Engineer: The target is a bacterial DUF433 domain-containing protein: MSDLLSRITIDREQNGGRPSIRGMRIRVQDVLDMLAGGATAEEILADFPYLEADDIRASLAYAAAAIGDTAVIAA

The starting binder is a nanobody: QLQLVESGGGLVQAGGSMRLSCAASGSPGFFLEGWHRQAPGKQRELVAAISGDITVYDDSVKGRFTISRDNTKNTVYLQMNSLKVEDTAVYYCARRKKKDSLGIDYWGQGTQVTVSS

In silico complex, binder last:
Amino acid sequence: MSDLLSRITIDREQNGGRPSIRGMRIRVQDVLDMLAGGATAEEILADFPYLEADDIRASLAYAAAAIGDTAVIAA
Amino acid sequence: QLQLVESGGGLVQAGGSMRLSCAASGSPGFFLEGWHRQAPGKQRELVAAISGDITVYDDSVKGRFTISRDNTKNTVYLQMNSLKVEDTAVYYCARRKKKDSLGIDYWGQGTQVTVSS
């Protein structure tokens, strides 16, 4: 898991600080939108040849970990 | 409202196997589903996740655990083999719906898995 998540980059000067993939402009959210639309890994990689299979897995892992991260930000 | 119900937990000897199930009430529409666990005194951690044909696993369970989904039953499974004492935890299923990019997280109540040596 940790090696996979190292592919996710957060830079305040890039993409508004949104989680992105390996310092590129493509965001985790862009990959998640494709998955939510029903795209397969094969289709994503064909459409975005600069992505790797582990980038898709990293995006999934990042989003799934966020589901489990119950932070109390109350107030 | 929408409810996730885990089942299949219990007591098992080290080296044994167990399958967890998570059924969802209500309409389908989840694109991201996963299993988390929380051992006593530890933070909750992602164990496995699935979306379509893509699966991911925590390094500590890779090769031993398998996540799968039965769309006809709106149910996600976690097959756990070669169980170790350190796998002892409460296991929670979690899901995110297709229309919610930053959407509502859905959690089950959890099921206890206890691995004895």

How does it sit?

Analyst: All structures and binding effects here are computed, not measured. Numbering runs sequentially along each chain, without an antibody scheme.

The binder covers a largely helical, nonpolar surface. Its CDR2 residues Ala49, Ser51, Ile54 and Val56 surround target Leu60, while in CDR1, Phe31 meets target Leu35 and Ala36, and Leu32 spans target Leu60, Ala63, Ala64 and Ile67. Binder Arg96, Asp105 and Trp107 also rest on that isoleucine. Binder His36, Asp53 and Asp59 hydrogen-bond to the target backbone at Ala64, Ala41 and Met1, respectively.

Engineer: In the binder, how do phenylalanine 31 to tyrosine, serine 51 to isoleucine and isoleucine 54 to valine alter the interaction?

Analyst: The predicted interaction is greatly diminished, with no reliable placement. Isoleucine may crowd the spot where the small serine meets target Leu60, but the three effects cannot be separated.

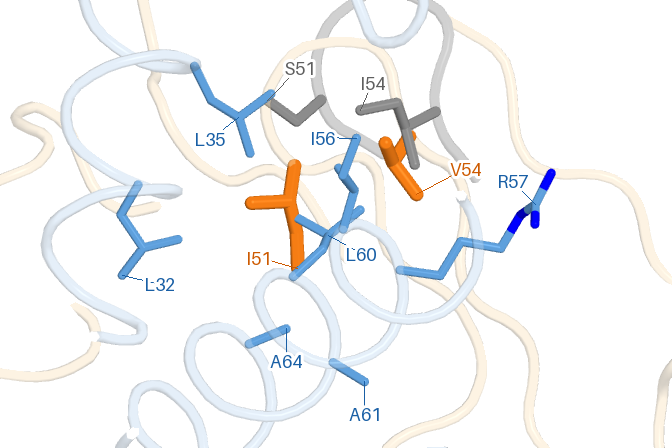
Isoleucine 54 to valine and serine 51 to isoleucine, overlaid on the reference pose near target Leu60, with old side chains gray, new ones orange and target residues blue. In every panel, a dashed line is a polar contact in that particular model; the discussion ignores those that don't recur across predictions.

Engineer: Do glycine 103 to tyrosine and aspartate 105 to alanine make a better binder?

Analyst: No, predicted binding is about the same, so the start remains the reference. In CDR3, Tyr103 gains hydrogen bonds to target Asp33 and the Gln29 backbone, plus contact with target Leu32 and Ile73. But Ala105 leaves target Ile67, the binder shifts, and its Asp53 loses the backbone bond. Gains and losses may cancel.

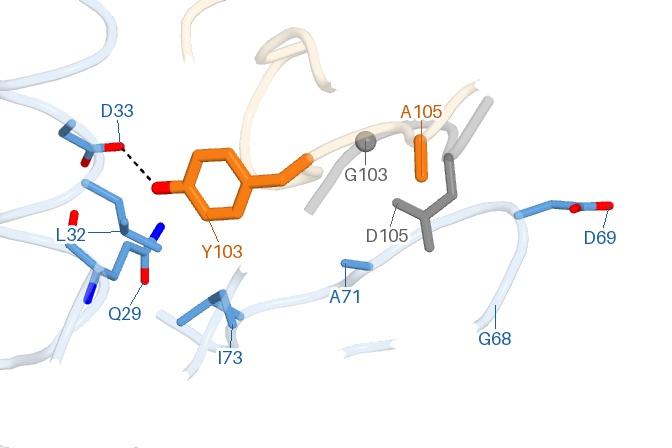
Glycine 103 to tyrosine and aspartate 105 to alanine, with target Gln29, Leu32 and Asp33.

Engineer: What happens to binding with alanine 49 to leucine and serine 51 to phenylalanine?

Analyst: It likely falls sharply. Both keep target Leu60, adding target Ala61 and Leu35 respectively, but the binder moves and its His36 and Asp53 lose their backbone bonds. The added bulk seems to pry it out of position.

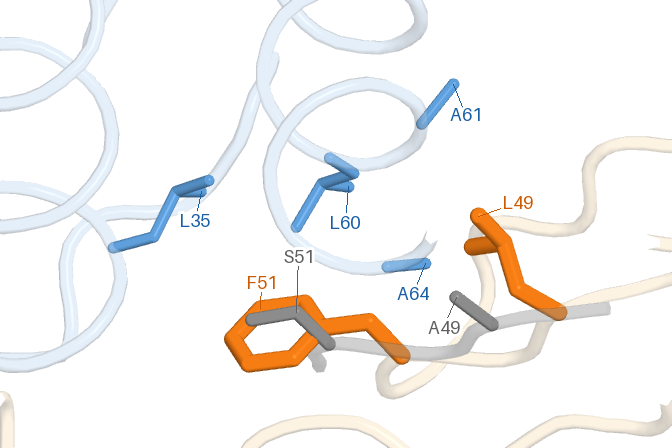
Serine 51 to phenylalanine and alanine 49 to leucine, with target Leu35, Leu60 and Ala61.

Engineer: Is binding preserved, improved or reduced following phenylalanine 31 to leucine, isoleucine 54 to leucine and aspartate 105 to phenylalanine?

Analyst: Reduced, by prediction. Leu31 adds target Leu32, but Leu54, branched differently from isoleucine, loses target Ala41, Ile56 and Arg57. Phe105 trades target Ile67 for nearby alanines, and the shifted binder again loses its Asp53 bond.

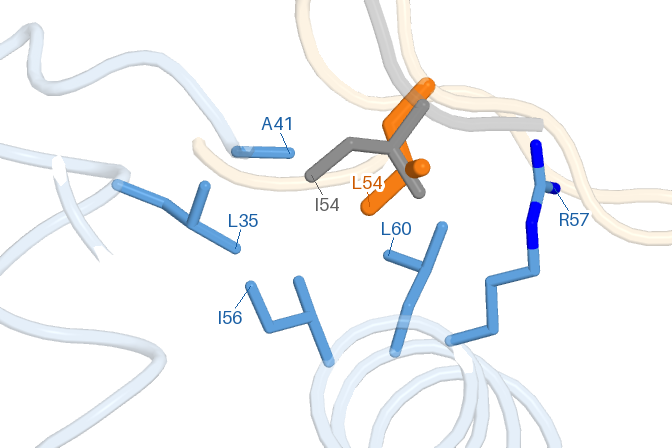
Isoleucine 54 to leucine, with target Ala41, Ile56, Arg57 and Leu60.

Engineer: How do isoleucine 50 to alanine and aspartate 53 to leucine alter the interaction?

Analyst: It is predicted to be much weaker, and no dependable pose emerges. Leucine's side chain cannot hydrogen-bond to target Ala41. Binder Ile50 only grazes the target, though it may support CDR2's shape.

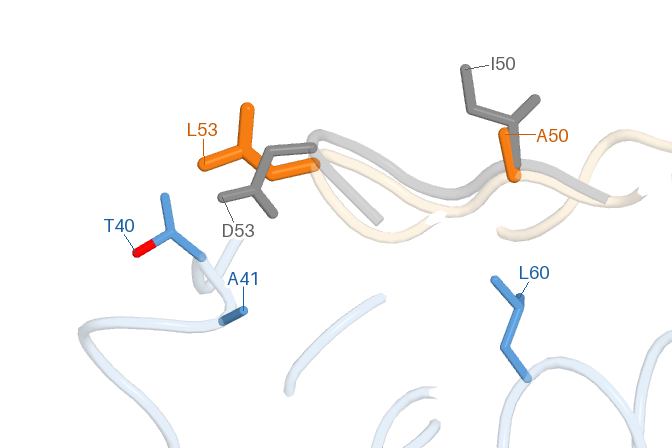
Aspartate 53 to leucine and isoleucine 50 to alanine, overlaid near target Thr40, Ala41 and Leu60.

Engineer: Do isoleucine 54 to valine, serine 101 to arginine and leucine 102 to isoleucine make a better binder?

Analyst: Yes, in the prediction, and this design becomes the reference. Val54, smaller but still beta-branched, keeps target Ile56, Arg57 and Leu60 while releasing Ala41. Binder Asp53 gains target Thr40, and binder Phe31 loses target Leu35. Neither Arg101 nor Ile102 holds a lasting contact, so the gain has no clear source.

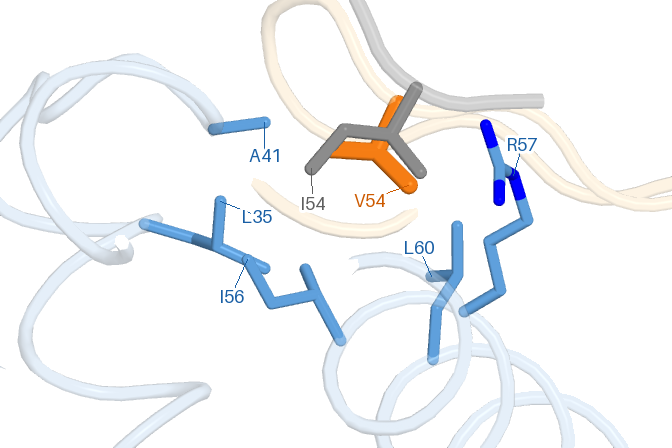
Isoleucine 54 to valine, with target Ile56, Arg57 and Leu60.

Engineer: What happens to binding with serine 51 to leucine and lysine 98 to glutamine?

Analyst: It likely drops steeply, leaving the placement uncertain. Binder Lys98 only brushes target Ala36, so crowding by the new leucine at target Leu60 is the more plausible cause.

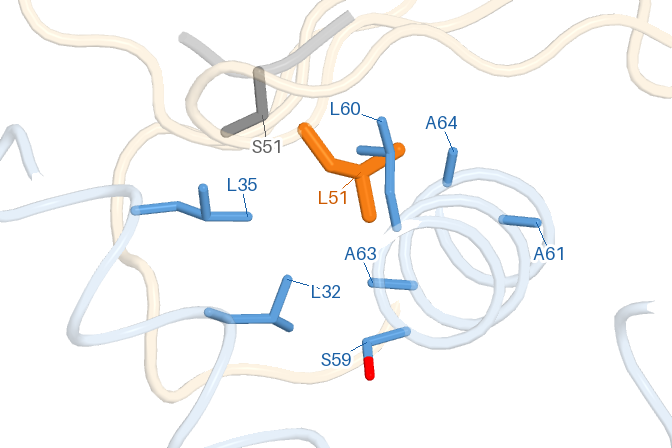
Serine 51 to leucine, overlaid near target Leu35 and Leu60.

Engineer: Is binding preserved, improved or reduced after isoleucine 50 to alanine, aspartate 53 to tyrosine and aspartate 58 to leucine?

Analyst: Greatly reduced, as modelled, with no trustworthy pose. A bulky ring probably cannot reproduce aspartate's fit at target Thr40 and Ala41. The other two positions scarcely reach the target but could affect the loop.

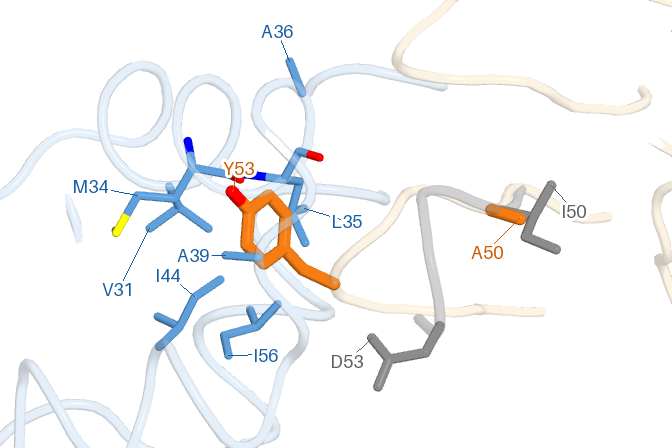
Aspartate 53 to tyrosine and isoleucine 50 to alanine, overlaid near target Leu35, Ala39 and Ile44.

Engineer: How do isoleucine 50 to leucine, valine 54 to tyrosine and aspartate 105 to tryptophan affect the interaction?

Analyst: The computed interaction is far weaker and its geometry unresolved. Large rings may not fit where valine meets target Ile56, Arg57 and Leu60, or where aspartate meets target Ile67.

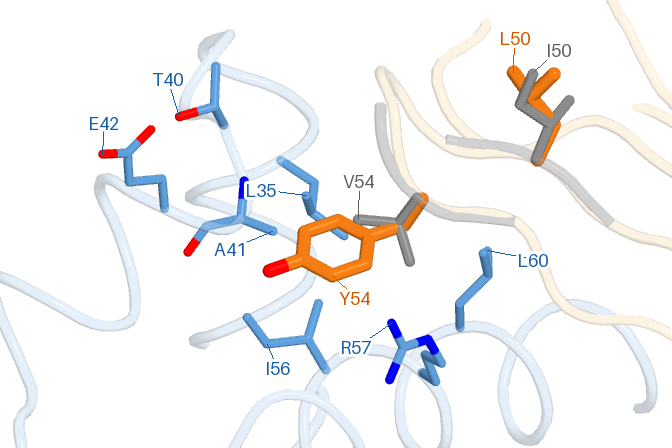
Valine 54 to tyrosine and isoleucine 50 to leucine, overlaid near target Ile56, Arg57 and Leu60.

Engineer: Do lysine 98 to arginine, arginine 101 to serine and tyrosine 106 to tryptophan make a better binder?

Analyst: No, a far worse one is predicted. These CDR3 positions have little or no target contact before or after, yet the binder shifts and its Leu46 loses target Ala65. Direct contacts do not explain so large a drop.

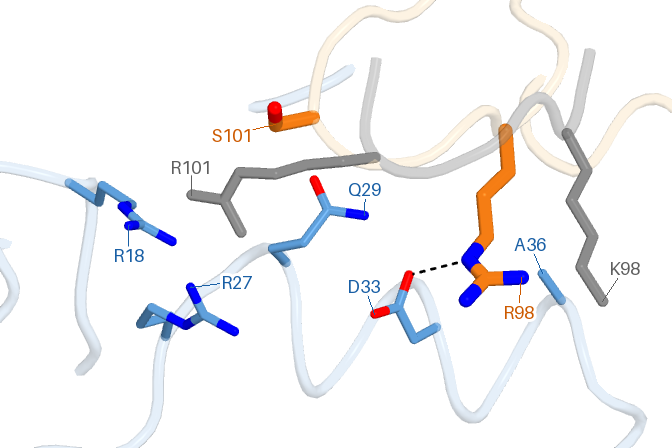
Lysine 98 to arginine and arginine 101 to serine, with target Gln29, Asp33 and Ala36.

Engineer: What happens to binding with serine 51 to glutamate and arginine 101 to lysine?

Analyst: It likely goes far down, with no settled pose. Lysine retains the positive charge, whereas glutamate brings length and a new charge beside nonpolar target Leu60, where burial could be costly.

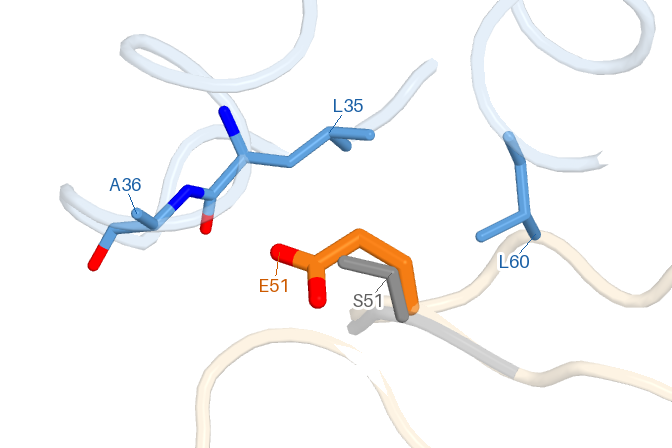
Serine 51 to glutamate, overlaid near target Leu35, Ala36 and Leu60.

Engineer: Is binding preserved, improved or reduced following arginine 101 to lysine and tyrosine 106 to aspartate?

Analyst: Heavily reduced, by prediction, and the binder cannot be placed reliably. Neither original residue steadily touches the target, so an effect on CDR3's shape is only a guess.

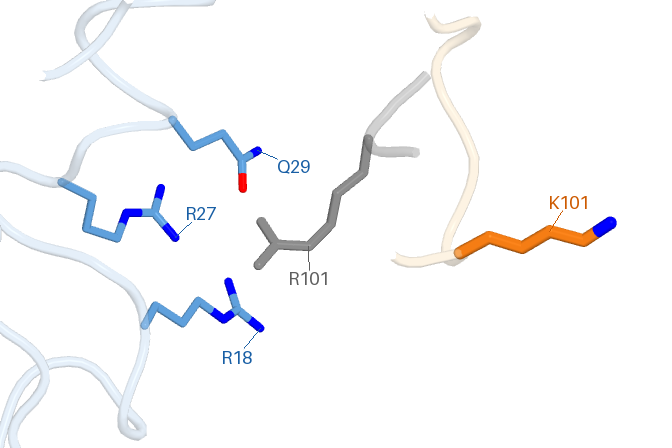
Arginine 101 to lysine, overlaid near target Arg18, Arg27 and Gln29.

Engineer: How do the binder changes phenylalanine 31 to valine, leucine 32 to tyrosine and aspartate 105 to tyrosine alter the interaction?

Analyst: It is expected to weaken greatly, with no clear pose. Binder Leu32 lies centrally against target Leu60, Ala63, Ala64 and Ile67, where tyrosine may be too large and polar. Valine may also fall short of target Ala36.

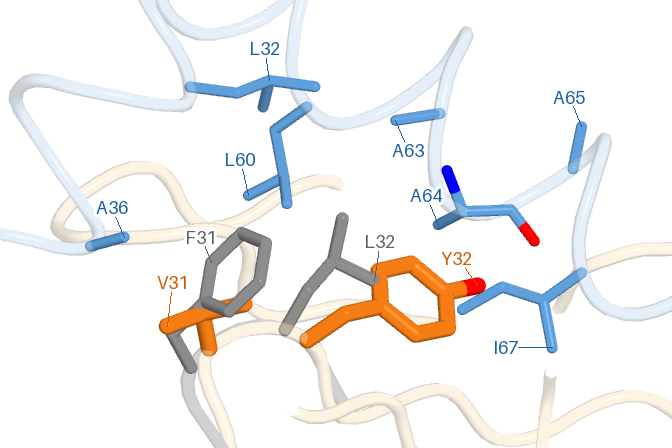
Leucine 32 to tyrosine and phenylalanine 31 to valine, overlaid near target Ala36, Leu60 and Ala64.

Engineer: Do serine 51 to threonine, threonine 55 to valine and arginine 96 to glutamate make a better binder?

Analyst: No, a much worse one, as computed. Thr51 keeps target Leu60 and Val55 stays peripheral, but Glu96 nearly lets go of target Ile67, and binder Leu46 loses target Ala65. The charge reversal is a plausible, unproven cause.

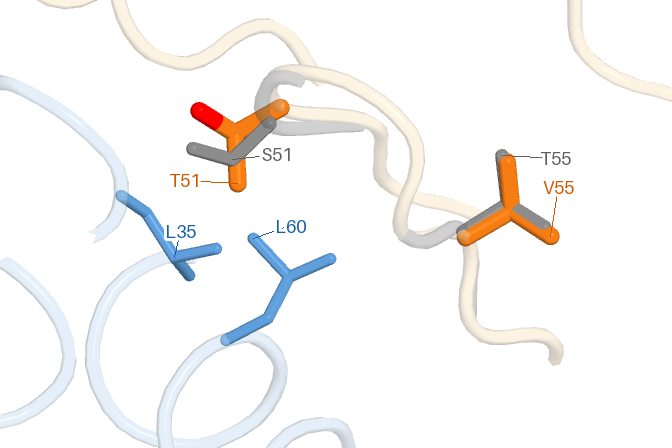
Serine 51 to threonine and threonine 55 to valine, with target Leu35 and Leu60.

Engineer: What happens to binding with arginine 101 to tryptophan and aspartate 105 to phenylalanine?

Analyst: It likely declines severely. Trp101 finds no stable partner, and Phe105 moves from target Ile67 to Ala64 and Ala66. Binder Leu32 and Arg96 also lose target Ile67. Both designs with Phe105 shift, suggesting that the ring displaces the binder.

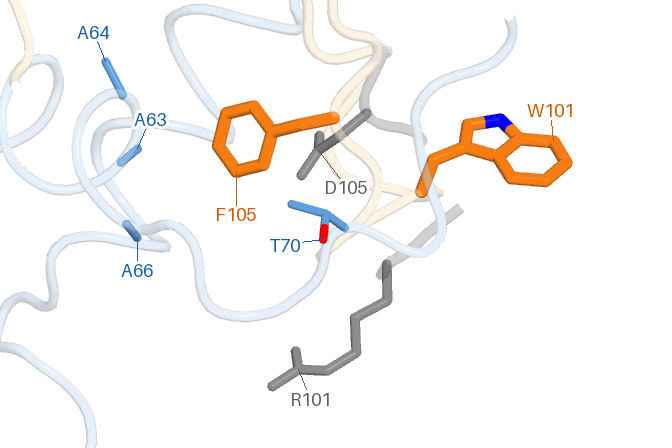
Arginine 101 to tryptophan and aspartate 105 to phenylalanine near target Ala64 and Ala66, with the old binder overlaid on the new pose.

Engineer: Is binding preserved, improved or reduced after valine 56 to tryptophan and arginine 96 to valine?

Analyst: Sharply reduced in the prediction, with no convincing placement. Tryptophan probably overfills valine's space against target Arg57, Leu60 and Ala61, while the short Val96 may not reach target Ile67.

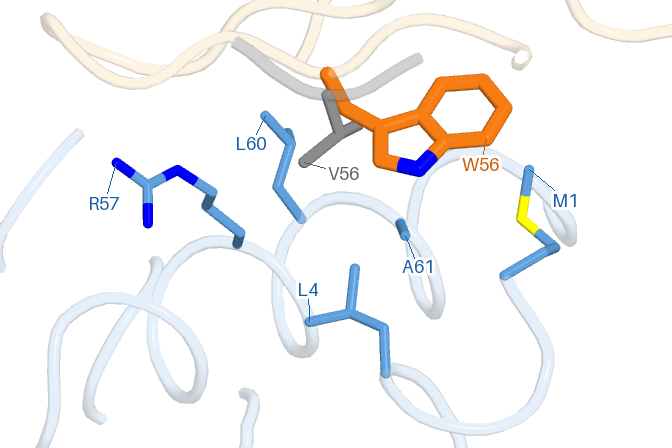
Valine 56 to tryptophan, with target Arg57, Leu60 and Ala61.

Engineer: How do lysine 98 to glutamine and glycine 103 to tyrosine alter the interaction?

Analyst: The predicted interaction is enhanced, and this becomes the reference. Gln98 settles against target Ala36, which lysine only skimmed. Where glycine had no steady contact, Tyr103 lies on target Leu32 and hydrogen-bonds to target Asp33, suiting a nonpolar patch with a polar edge. Each change appeared earlier with a different partner and no gain, so those partners may have masked a benefit. Neither earns sole credit.

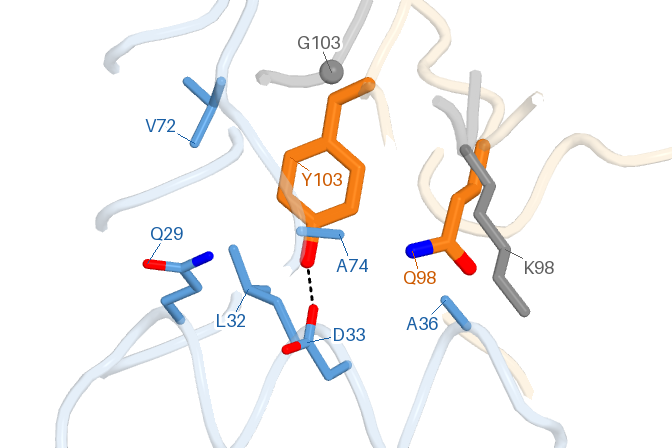
Glycine 103 to tyrosine and lysine 98 to glutamine, with target Leu32, Asp33 and Ala36.

Engineer: Do valine 54 to glutamate, threonine 55 to valine and glutamine 98 to tyrosine make a better binder?

Analyst: No, a far worse one is expected, and its pose is uncertain. Despite nearby target Arg57, glutamate may suit target Ile56 and Leu60 poorly, and tyrosine may crowd target Ala36.

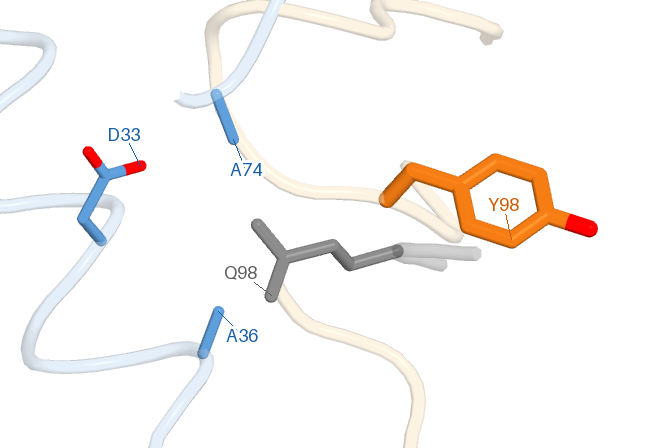
Glutamine 98 to tyrosine, overlaid near target Asp33, Ala36 and Ala74.

Engineer: Which design is best overall?

Analyst: The one combining isoleucine 54 to valine, lysine 98 to glutamine, serine 101 to arginine, leucine 102 to isoleucine and glycine 103 to tyrosine. It is predicted to bind far better than the start, with a confidently modelled interface.

Its sequence is: QLQLVESGGGLVQAGGSMRLSCAASGSPGFFLEGWHRQAPGKQRELVAAISGDVTVYDDSVKGRFTISRDNTKNTVYLQMNSLKVEDTAVYYCARRKQKDRIYIDYWGQGTQVTVSS

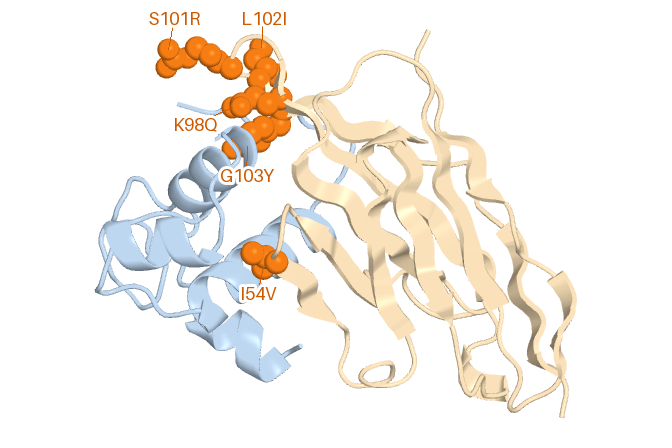
The whole final complex, with the target pale blue, the binder pale orange and side chains that differ from the start as orange spheres.

Engineer: What does this target want from a binder?

Analyst: The predictions favor compact side chains around target Leu60: small Ala49 and Ser51, and branched Val54 and Val56. Binder Phe31, Leu32 and Leu46 extend the nonpolar cover, Asp105 and Trp107 sit against target Ile67, and binder His36, Asp53 and Asp59 supply hydrogen bonds to the target backbone. In CDR3, they favor Gln98 with Tyr103, reaching target Ala36, Leu32 and Asp33. Binder Arg101 seems worth keeping, although contacts do not say why.

They disfavor bulk at binder positions 49, 51, 54 and 56, negative charge at 51 or 54, aromatic rings at 105, and replacing Asp53 or Arg96. Every change came with others, so these are patterns across designs. Together they favor keeping the close fit around target Leu60 and adding contacts at the edge of the interface.